Scientist: The target is the (2Fe-2S)-binding protein from the Terrabacteria group, and the binder is an antibody Fv with a heavy chain, HC, and a light chain, LC, each numbered sequentially.
Target sequence: MATIIAEGKTFEAADGTRLVNAIEDAGIDILHRCGGNARCTTCRVTFNSGEPTSFHPREKAKLESSDNVGNFRLSCHILCEGTMDVNVRQTMAGTGLDDPGSRPSDEIPADD
Starting binder, HC then LC: VH: QVQLVQSGAEVKKPGSSVKVSCKASGYTFSSSSIHWVRQAPGQGLEWIGYIWPGYDKLEYNQKFKDKATITADESTNTAYMELSSLRSEDTAVYYCARINHQPDYWGQGTLVTVSS VL: DIQMTQSPSTLSASVGDRVTITCSASSSDNILHWYQQKPGKAPKLLIYTEDMLVSGVPARFSGSGSGTEFTLTISSLQPDDFATYYCHQQGEGSSTFGQGTKVEVK

Predicted structure:
């Protein structure tokens, strides 16, 4: 079990749950406009603590191509582990977008 | 069918106020945001703000936060925008809209003319 | 507080030309959309979330970019494409239209 702190809420998620899905299942209106494929950056988070030291290759490529390495992480390509304290950077209510995008699949998509 | 129907054109004197209505139909009013956008004659689009009744959320462009007051009445599915202390520079077409997702929906626009 | 710089302001083009319009943002926390507007009409969404084409919009329209730099491309301009184009930025607590690009007959 991982402990996630986000938007003033503390909740648990099974280890290996996609962070974006754990946040949404806790009732937080995080955006994932591309459906969790690292094609967009709307699932962006910053970490107060518990940031993984590694990057999924697809996340890294997107952050590099958009010049965002070090600015935020893509929660759709981060798996829950340990204790993660995060700030959700883009929400439906905060942006006024009323469609968060398709729910990301339970597992990070395989390459191709 | 989603529709946004706005109140009719207004002609106002400088210093007065106007309240533009935007009646929504064809969807659950509380589940979506309504944005307000203006366009002065021959000019570009300016975002004014939005209201999202279901999230109790209201945001303004800083340029308009002392000019515009956005409200909603869930019992009538109607959003409102009131403009105060009108000046000639406020002459524009004012739109209400559900934007930035497909399909987008725009009201027909309300021309507000401010002249002495 | 976000500044959106859209260029060019006016673009003269002929049918068949490749047209490129750019928007630059003063910060990197942006979600960007593209609109088309014809005189006397409300704007119409063409592309949302940088590169997602609205159903029914012709495939000659495409969007690209992320972060602070965004591009709308019309691969082969058609007569119906003479119009004004706007980018629209969204972020937490911010929303800004670009100044617009009028695409005119050369």
């Amino acid at each position: 079990m991982a402990t996630i702190i986000a938007e003033g809420k503390t909740f648990e998620a099974a280890d290996g749950t996609r962070l974006v899905n754990a946040i949404e299942d806790a009732g937080i209106d995080i955006l994932h406009r591309c459906g969790g494929n690292a094609r967009c950056t709307t699932c962006r988070v910053t970490f107060n603590s518990g940031e993984p030291t590694s990057f999924h290759p697809r996340e890294k490529a997107k952050l590099e191509s958009s010049d965002n390495v070090g600015n935020f992480r893509l929660s759709c390509h981060i798996l829950c582990e340990g204790t993660m304290d995060v700030n959700v950077r883009q929400t439906m209510a905060g942006t006024g977008l009323d469609d968060p995008g398709s729910r990301p699949s339970d597992e990070i998509p395989a390459d191709d | 069918q989603v529709q946004l129907v706005q109140s009719g054109a207004e002609v106002k004197k400088p210093g007065s106020s106007v309240k533009v209505s935007c009646k929504a139909s064809g969807y659950t009013f509380s589940s979506s945001s309504i944005h307000w956008v203006r366009q002065a004659p021959g000019q570009g689009l300016e975002w004014i703000g939005y209201i999202w009744p279901g999230y109790d959320k209201l945001e303004y462009n800083q340029k308009f936060k002392d000019k515009a007051t956005i409200t909603a009445d869930e019992s009538t599915n109607t959003a409102y925008m009131e403009l105060s202390s009108l000046r000639s520079e406020d002459t524009a077409v004012y739109y209400c809209a559900r934007i930035n997702h497909q399909p987008d929906y725009w009201g027909q626009g309300t021309l507000v003319t401010v002249s002495s | 507080d976000i500044q959106m710089t859209q260029s060019p302001s006016t673009l003269s083009a002929s049918v068949g030309d490749r047209v490129t319009i750019t928007c630059s943002a003063s910060s990197s926390d942006n979600i960007l959309h593209w609109y088309q507007q014809k005189p006397g009409k409300a704007p119409k969404l063409l592309i949302y979330t940088e590169d997602m084409l609205v159903s029914g919009v012709p495939a000659r329209f495409s969007g690209s970019g992320s972060g602070t730099e965004f591009t709308l491309t019309i691969s082969s301009l058609q007569p119906d494409d003479f119009a004004t184009y706007y980018c629209h930025q969204q972020g937490e607590g911010s929303s800004t239209f670009g100044q617009g690009t009028k695409v005119e007959v050369k």
All structures and binding outcomes here are computed, and no experiment stands behind them. Step one is LC D51Y, in CDR-L2. What is its impact on binding strength?

Colleague: Predicted binding strength is unaffected, so the start remains the running best. D51 forms a salt bridge with the target's R39. Y51 gives up that charge pairing but lies against the same arginine, and LC N30 loses a backbone H-bond to the target's R44. Perhaps the tyrosine's contact with R39 makes up for the lost charge.

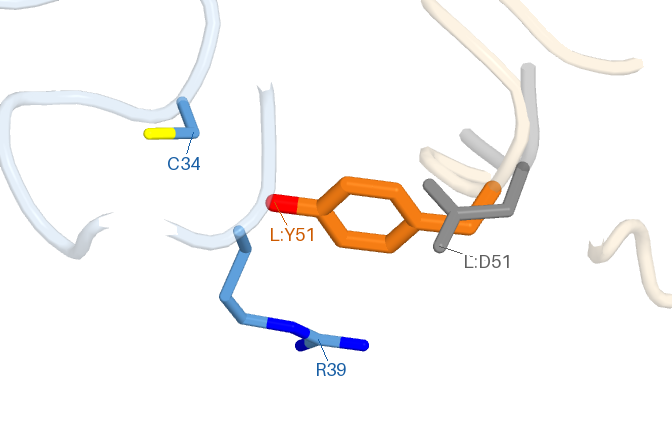
LC D51Y beside the target's C34 and R39, with the old side chain gray, the new one orange and the target blue. The close-ups each come from a single predicted structure, whose polar contacts are dashed; the text goes by what most predictions agree on, which may be fewer bonds.

Scientist: Step two is LC S28D, in CDR-L1. How does it look for binding?

Colleague: Unremarkable, with predicted binding unchanged; the running best stays. S28 only brushes the target's R44, N68 and N71, and D28 has no lasting contact at all. Around it, LC D51 gains a backbone H-bond to R39, while LC N30 loses its backbone H-bond to R44 and LC E92 its packing on R89. A side chain with so little contact probably has little to lose.

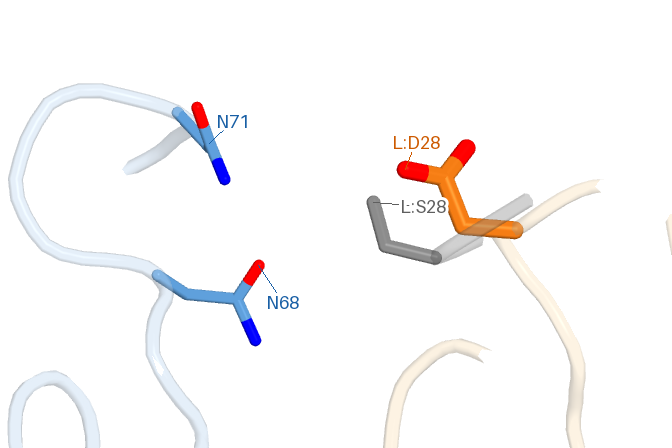
LC S28D, shown with the target's N68 and N71.

Scientist: Step three moves to CDR-H3, with HC H101M. Can that be regarded as beneficial for engaging the target?

Colleague: No, the predictions call it inconsequential, and it isn't carried forward. H101 both H-bonds to and packs against the target's D98. M101 keeps the packing and drops the H-bond, which a methionine side chain is poorly suited to replace. The retained contact may be enough to hold binding level.

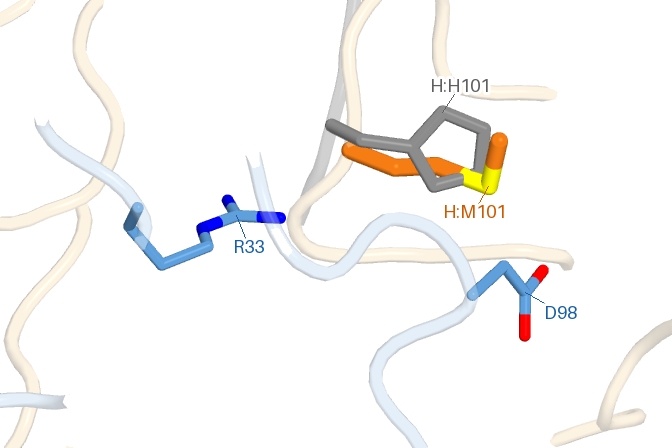
HC H101M, shown with the target's R33 and D98.

Scientist: Step four is LC N30H, in CDR-L1. Does that variant gain or lose affinity?

Colleague: Neither; its predicted affinity is unchanged, and the running best stands. N30 reaches the target's R44 through a backbone H-bond, and H30 does the same. Nearby, LC Q90 begins to touch T95 as LC I31 leaves L97. Since the bond comes from the backbone, it's reasonable that the side chain matters little.

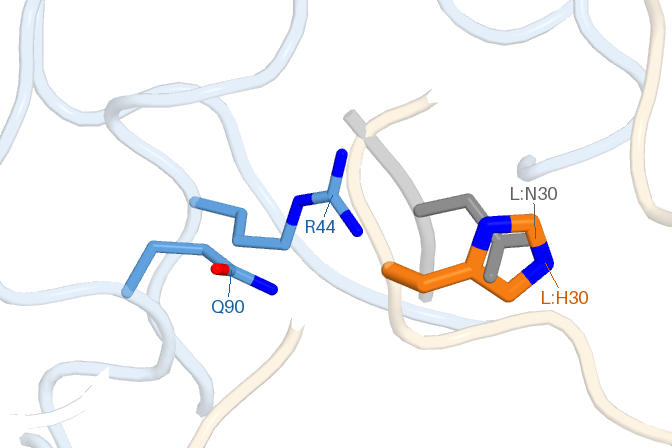
LC N30H, shown with the target's R44 and Q90.

Scientist: Step five is HC S33N, in CDR-H1. Does binding go down after that mutation?

Colleague: No, it's predicted to stay level, so S33 is kept. Both side chains H-bond to the backbone of the target's G96. N33 adds packing on D98 and a backbone H-bond to it, but HC R98 loses its salt bridge with D98, HC H101 its packing there, and LC N30 its backbone H-bond to R44. The gains and losses may roughly cancel.

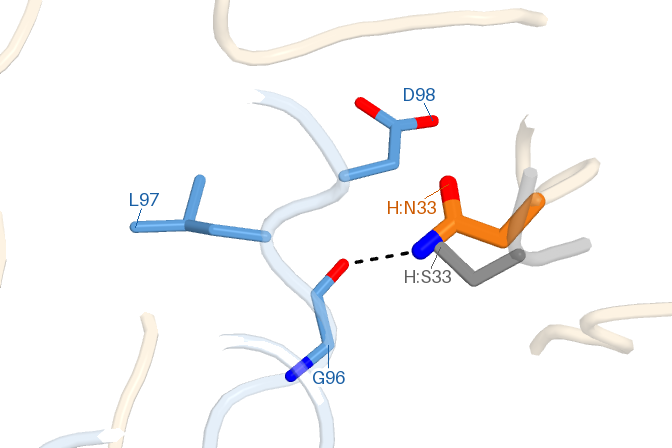
HC S33N, shown with the target's G96, L97 and D98.

Scientist: Step six returns to CDR-H3 with HC H101R. What is its impact on binding strength?

Colleague: Predicted binding strength increases, and R101 enters the running best. In place of H101's H-bond and packing on the target's D98, R101 forms a salt bridge with D98 and packs on both D98 and D99. HC H35 also settles against G96, while LC I31 loses L97. The likely reason is charge: a positive side chain suits this acidic pair.

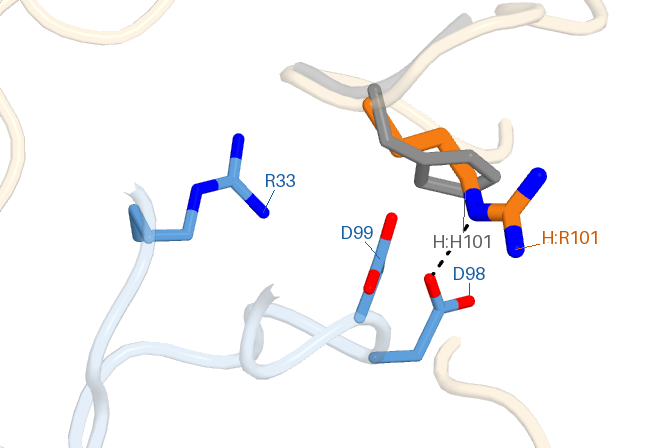
HC H101R, shown with the target's R33, D98 and D99.

Scientist: Step seven is the neighboring HC N100D. How does it look for binding?

Colleague: Poor; binding is predicted to deteriorate, and N100 stays. The backbone H-bond to the target's R33 survives, and D100 even packs on L97 and D98. But it also sets a negative charge close to D98, and that repulsion is the probable cost. Elsewhere HC Y50 loses T95, HC W52 loses A93 and LC E92 loses Q90, despite some new contacts from HC S33, LC D29 and LC I31.

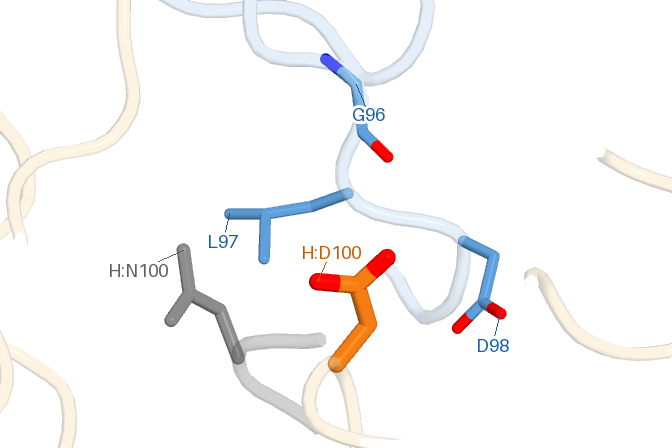
HC N100D, shown with the target's G96, L97 and D98.

Scientist: Step eight is LC S28Y, in CDR-L1 again. Is it beneficial for engaging the target?

Colleague: No, it's predicted to be inconsequential, and the running best is unchanged. S28 has only a light touch on the target's R44. Y28 packs on N71 instead, and LC T49 loses its H-bond to R33. One new contact at the rim, set against one lost elsewhere, plausibly leaves little net effect.

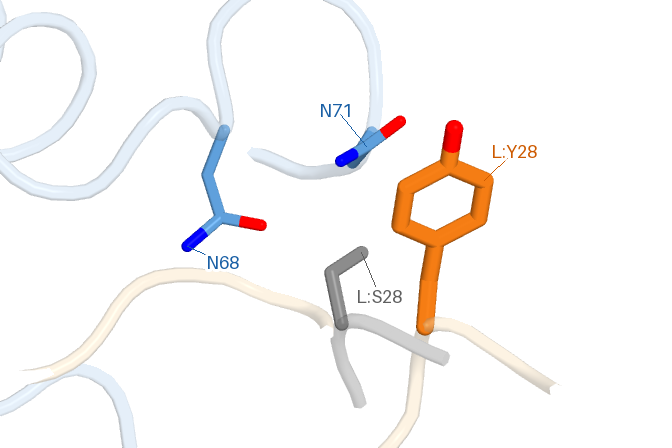
LC S28Y, shown with the target's N68 and N71.

Scientist: Step nine is HC N100R. Does the variant gain or lose affinity?

Colleague: It loses affinity, by a large margin in the predictions, so N100 stays. N100 offers its backbone H-bond to the target's R33. With R100, the model can't settle on a trustworthy placement of the binder, so there are no new contacts to interpret. A long, charged side chain may simply be a bad fit here.

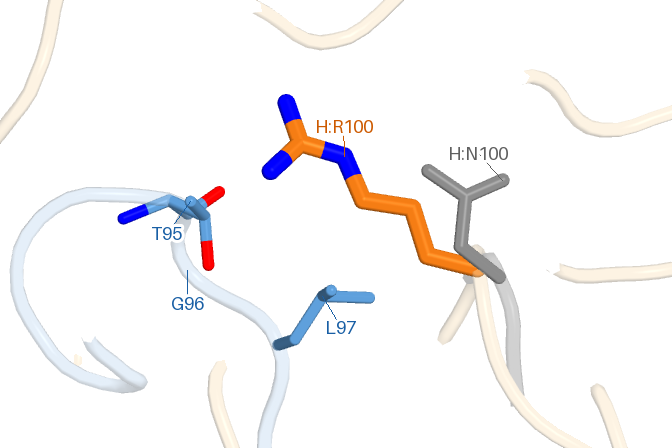
HC N100R laid onto the earlier design's pose, shown with the target's T95, G96 and L97.

Scientist: Step ten is LC D29E, in CDR-L1. Does binding go down after it?

Colleague: No, predicted binding stays level, and D29 remains. Either residue forms salt bridges with the target's R44 and R89. Glutamate is one carbon longer but carries the same negative charge, which probably explains the tie.

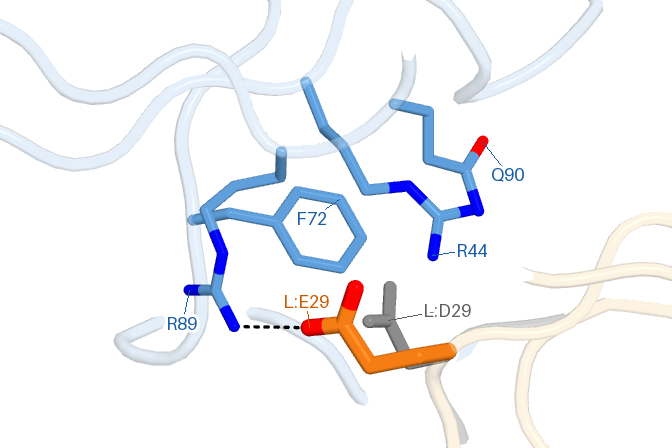
LC D29E, shown with the target's R44, F72, R89 and Q90.

Scientist: Step eleven is LC H33Y, also in CDR-L1. What is its impact on binding strength?

Colleague: Predicted binding strength decreases, so H33 is kept. H33 just grazes the target's R33 and L97, whereas Y33 gains an H-bond to R33. Yet LC T49 loses its own H-bond to R33, LC D51 its salt bridge with R39, and HC H35 its packing on G96. The bulkier tyrosine may be disturbing its neighbors.

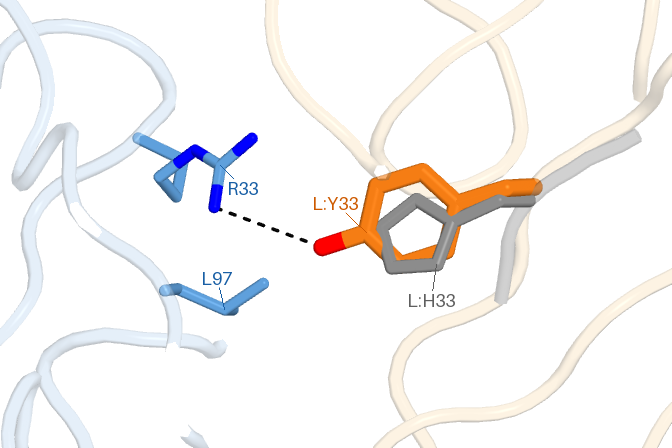
LC H33Y, shown with the target's R33 and L97.

Scientist: Step twelve is HC R101Q, in CDR-H3. How does it look for binding?

Colleague: Poor; binding is predicted to deteriorate, and R101 stays. Q101 H-bonds to the target's D98, both side chain and backbone, and packs on L97. It gives up the salt bridge with D98 and the contact with D99, while HC H35 loses its H-bond and packing at G96. Glutamine is polar but uncharged, so the lost charge pairing is the likeliest reason.

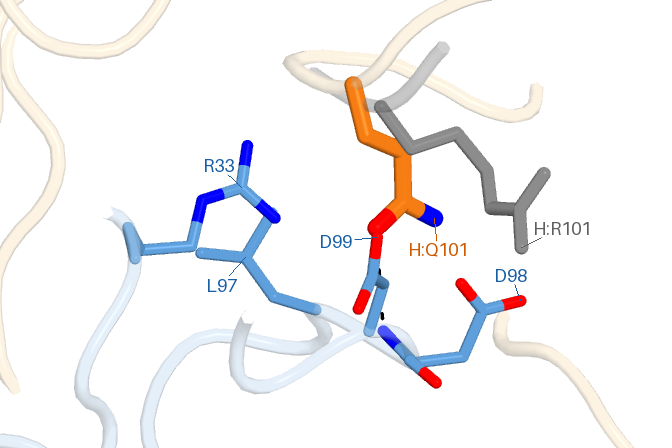
HC R101Q, shown with the target's R33, L97, D98 and D99.

Scientist: Step thirteen is LC I31M, in CDR-L1. Is it beneficial for engaging the target?

Colleague: Yes, it's predicted to be beneficial, and M31 joins the running best. I31 packs on the target's T42 and Q90; M31 reaches L31, T42, T95 and L97. HC Y50 also gains H-bonds to the backbone of G94 and G96, and LC Y48 packs on R33, though LC Q90 leaves L97. A longer, flexible, nonpolar side chain probably covers this patch better.

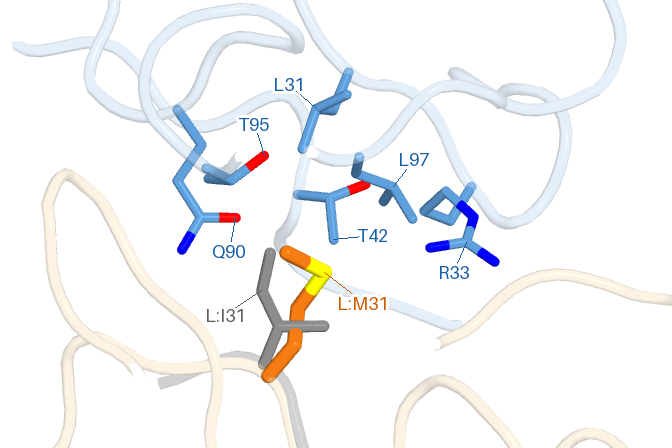
LC I31M, shown with the target's L31, R33, T42, Q90, T95 and L97.

Scientist: Step fourteen is HC W52F, in CDR-H2. Does the variant gain or lose affinity?

Colleague: It gains affinity in the predictions, and F52 is carried forward. W52 packs on the target's M92, A93, G96, L97 and D98; F52 keeps only M92, G96 and D98. In return, HC S33 gains a backbone H-bond to D98 and LC D29 one to R44, while HC R101 shifts its packing from D98 to D99. Perhaps the smaller aromatic ring lets its surroundings fit better.

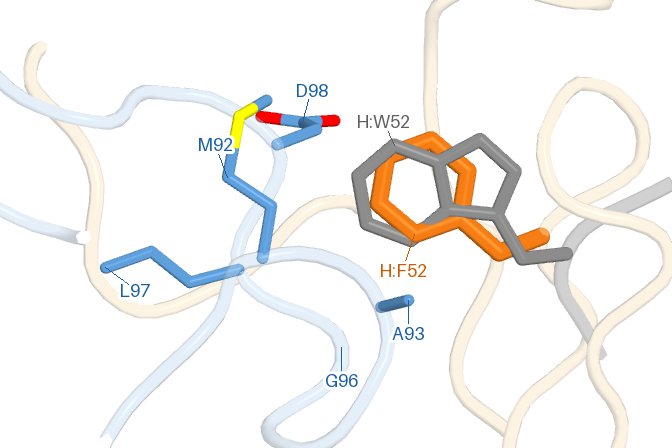
HC W52F, shown with the target's M92, A93, G96, L97 and D98.

Scientist: Step fifteen is HC R98V, in CDR-H3. Does binding go down?

Colleague: Yes, it's predicted to go down, so R98 stays. R98 forms a salt bridge with the target's D98, and V98 hardly meets that residue. LC D29 also loses backbone H-bonds to R44 and Q90, though HC F52 picks up A93. Valine can't answer the aspartate's charge, which is the simplest explanation.

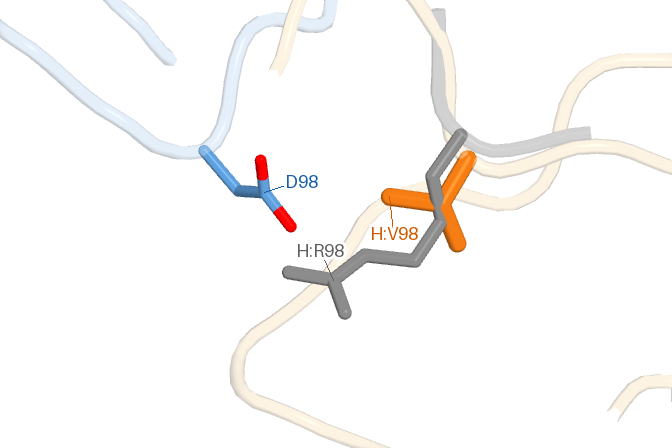
HC R98V, shown with the target's D98.

Scientist: Step sixteen is LC E92Q, in CDR-L3. What is its impact on binding strength?

Colleague: Predicted binding strength is unaffected, and E92 remains. Both residues H-bond to the target's T91, side chain and backbone, and pack on G94. Q92 drops the packing on R89, Q90 and T95. The shared H-bonds probably matter more than the charge.

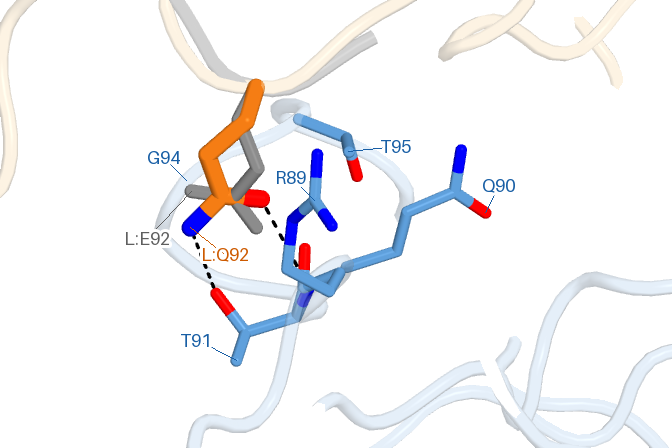
LC E92Q, shown with the target's R89, Q90, T91, G94 and T95.

Scientist: Step seventeen is HC S32R, in CDR-H1. How does it look for binding?

Colleague: Unremarkable, with predicted binding unchanged; S32 stays. S32 packs on the target's D98, and R32 does too, adding an H-bond to its backbone. With HC R98 and R101 already pairing with D98, another positive charge may be redundant.

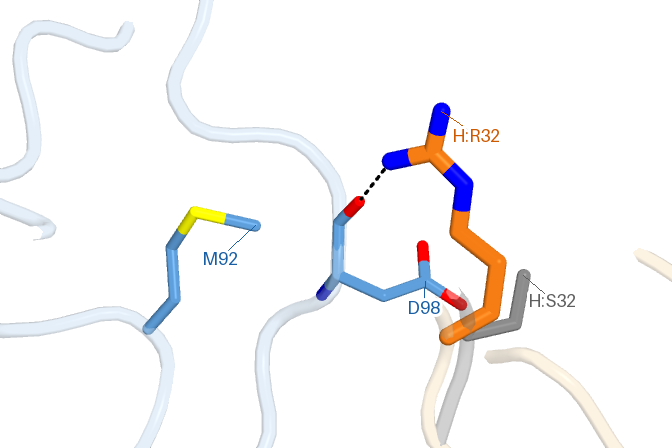
HC S32R, shown with the target's M92 and D98.

Scientist: Step eighteen is LC D29L, in CDR-L1. Is it beneficial for engaging the target?

Colleague: No, it's predicted to be inconsequential, so D29 stays. D29 has salt bridges with the target's R44 and R89 and backbone H-bonds to R44 and Q90. L29 loses all of these and scarcely meets R44. LC N30 then H-bonds to R44 and packs on Q90, which may compensate.

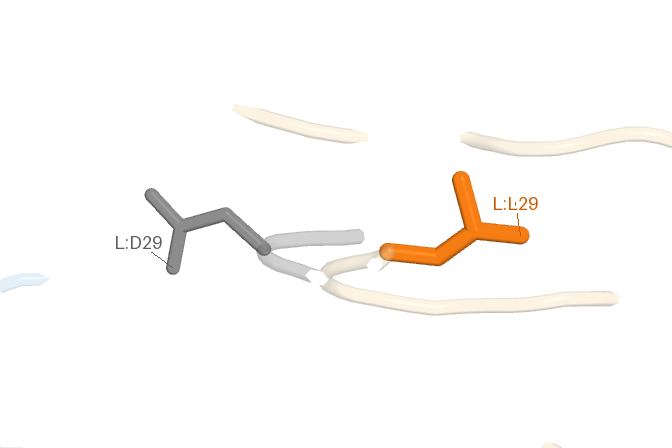
LC D29L, with the old binder laid onto the new pose; no target residue is close enough to be drawn.

Scientist: So which design ends up best, and what does this target want from a binder?

Colleague: The best is the start plus HC H101R + HC W52F + LC I31M, predicted to bind far better than the start.
Final binder, HC then LC: VH: QVQLVQSGAEVKKPGSSVKVSCKASGYTFSSSSIHWVRQAPGQGLEWIGYIFPGYDKLEYNQKFKDKATITADESTNTAYMELSSLRSEDTAVYYCARINRQPDYWGQGTLVTVSS VL: DIQMTQSPSTLSASVGDRVTITCSASSSDNMLHWYQQKPGKAPKLLIYTEDMLVSGVPARFSGSGSGTEFTLTISSLQPDDFATYYCHQQGEGSSTFGQGTKVEVK

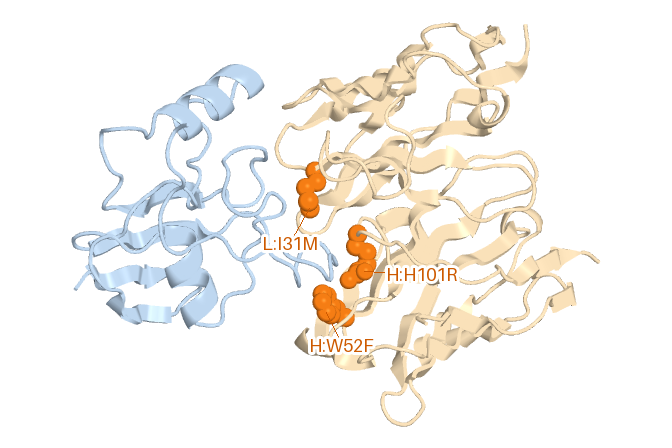
The whole final complex, with the target pale blue, the binder pale orange and the changed side chains as orange spheres.

The predictions favor positive charge in CDR-H3 facing the target's D98 and D99: arginine at HC 98 and HC 101. Valine at 98 and glutamine at 101 both cost binding, and the extra arginine at HC 32 adds nothing. Between them, HC 100 is best left as asparagine, since aspartate is worse and arginine far worse.

At HC 52, against M92, G96 and D98, they favor phenylalanine over the larger tryptophan. At LC 31, a long nonpolar methionine suits the patch around L31, T42, T95 and L97 better than isoleucine does. At LC 33, histidine is preferred to tyrosine, even though tyrosine gains an H-bond.

The other positions tried look tolerant: HC 32 and 33, and LC 28, 29, 30, 51 and 92. Even the salt bridges from LC 29 and LC 51 to target arginines can be lost, one at a time, without a predicted penalty. HC H35 and Y50 make many contacts around A93 to G96, but neither is varied, so their importance remains untested.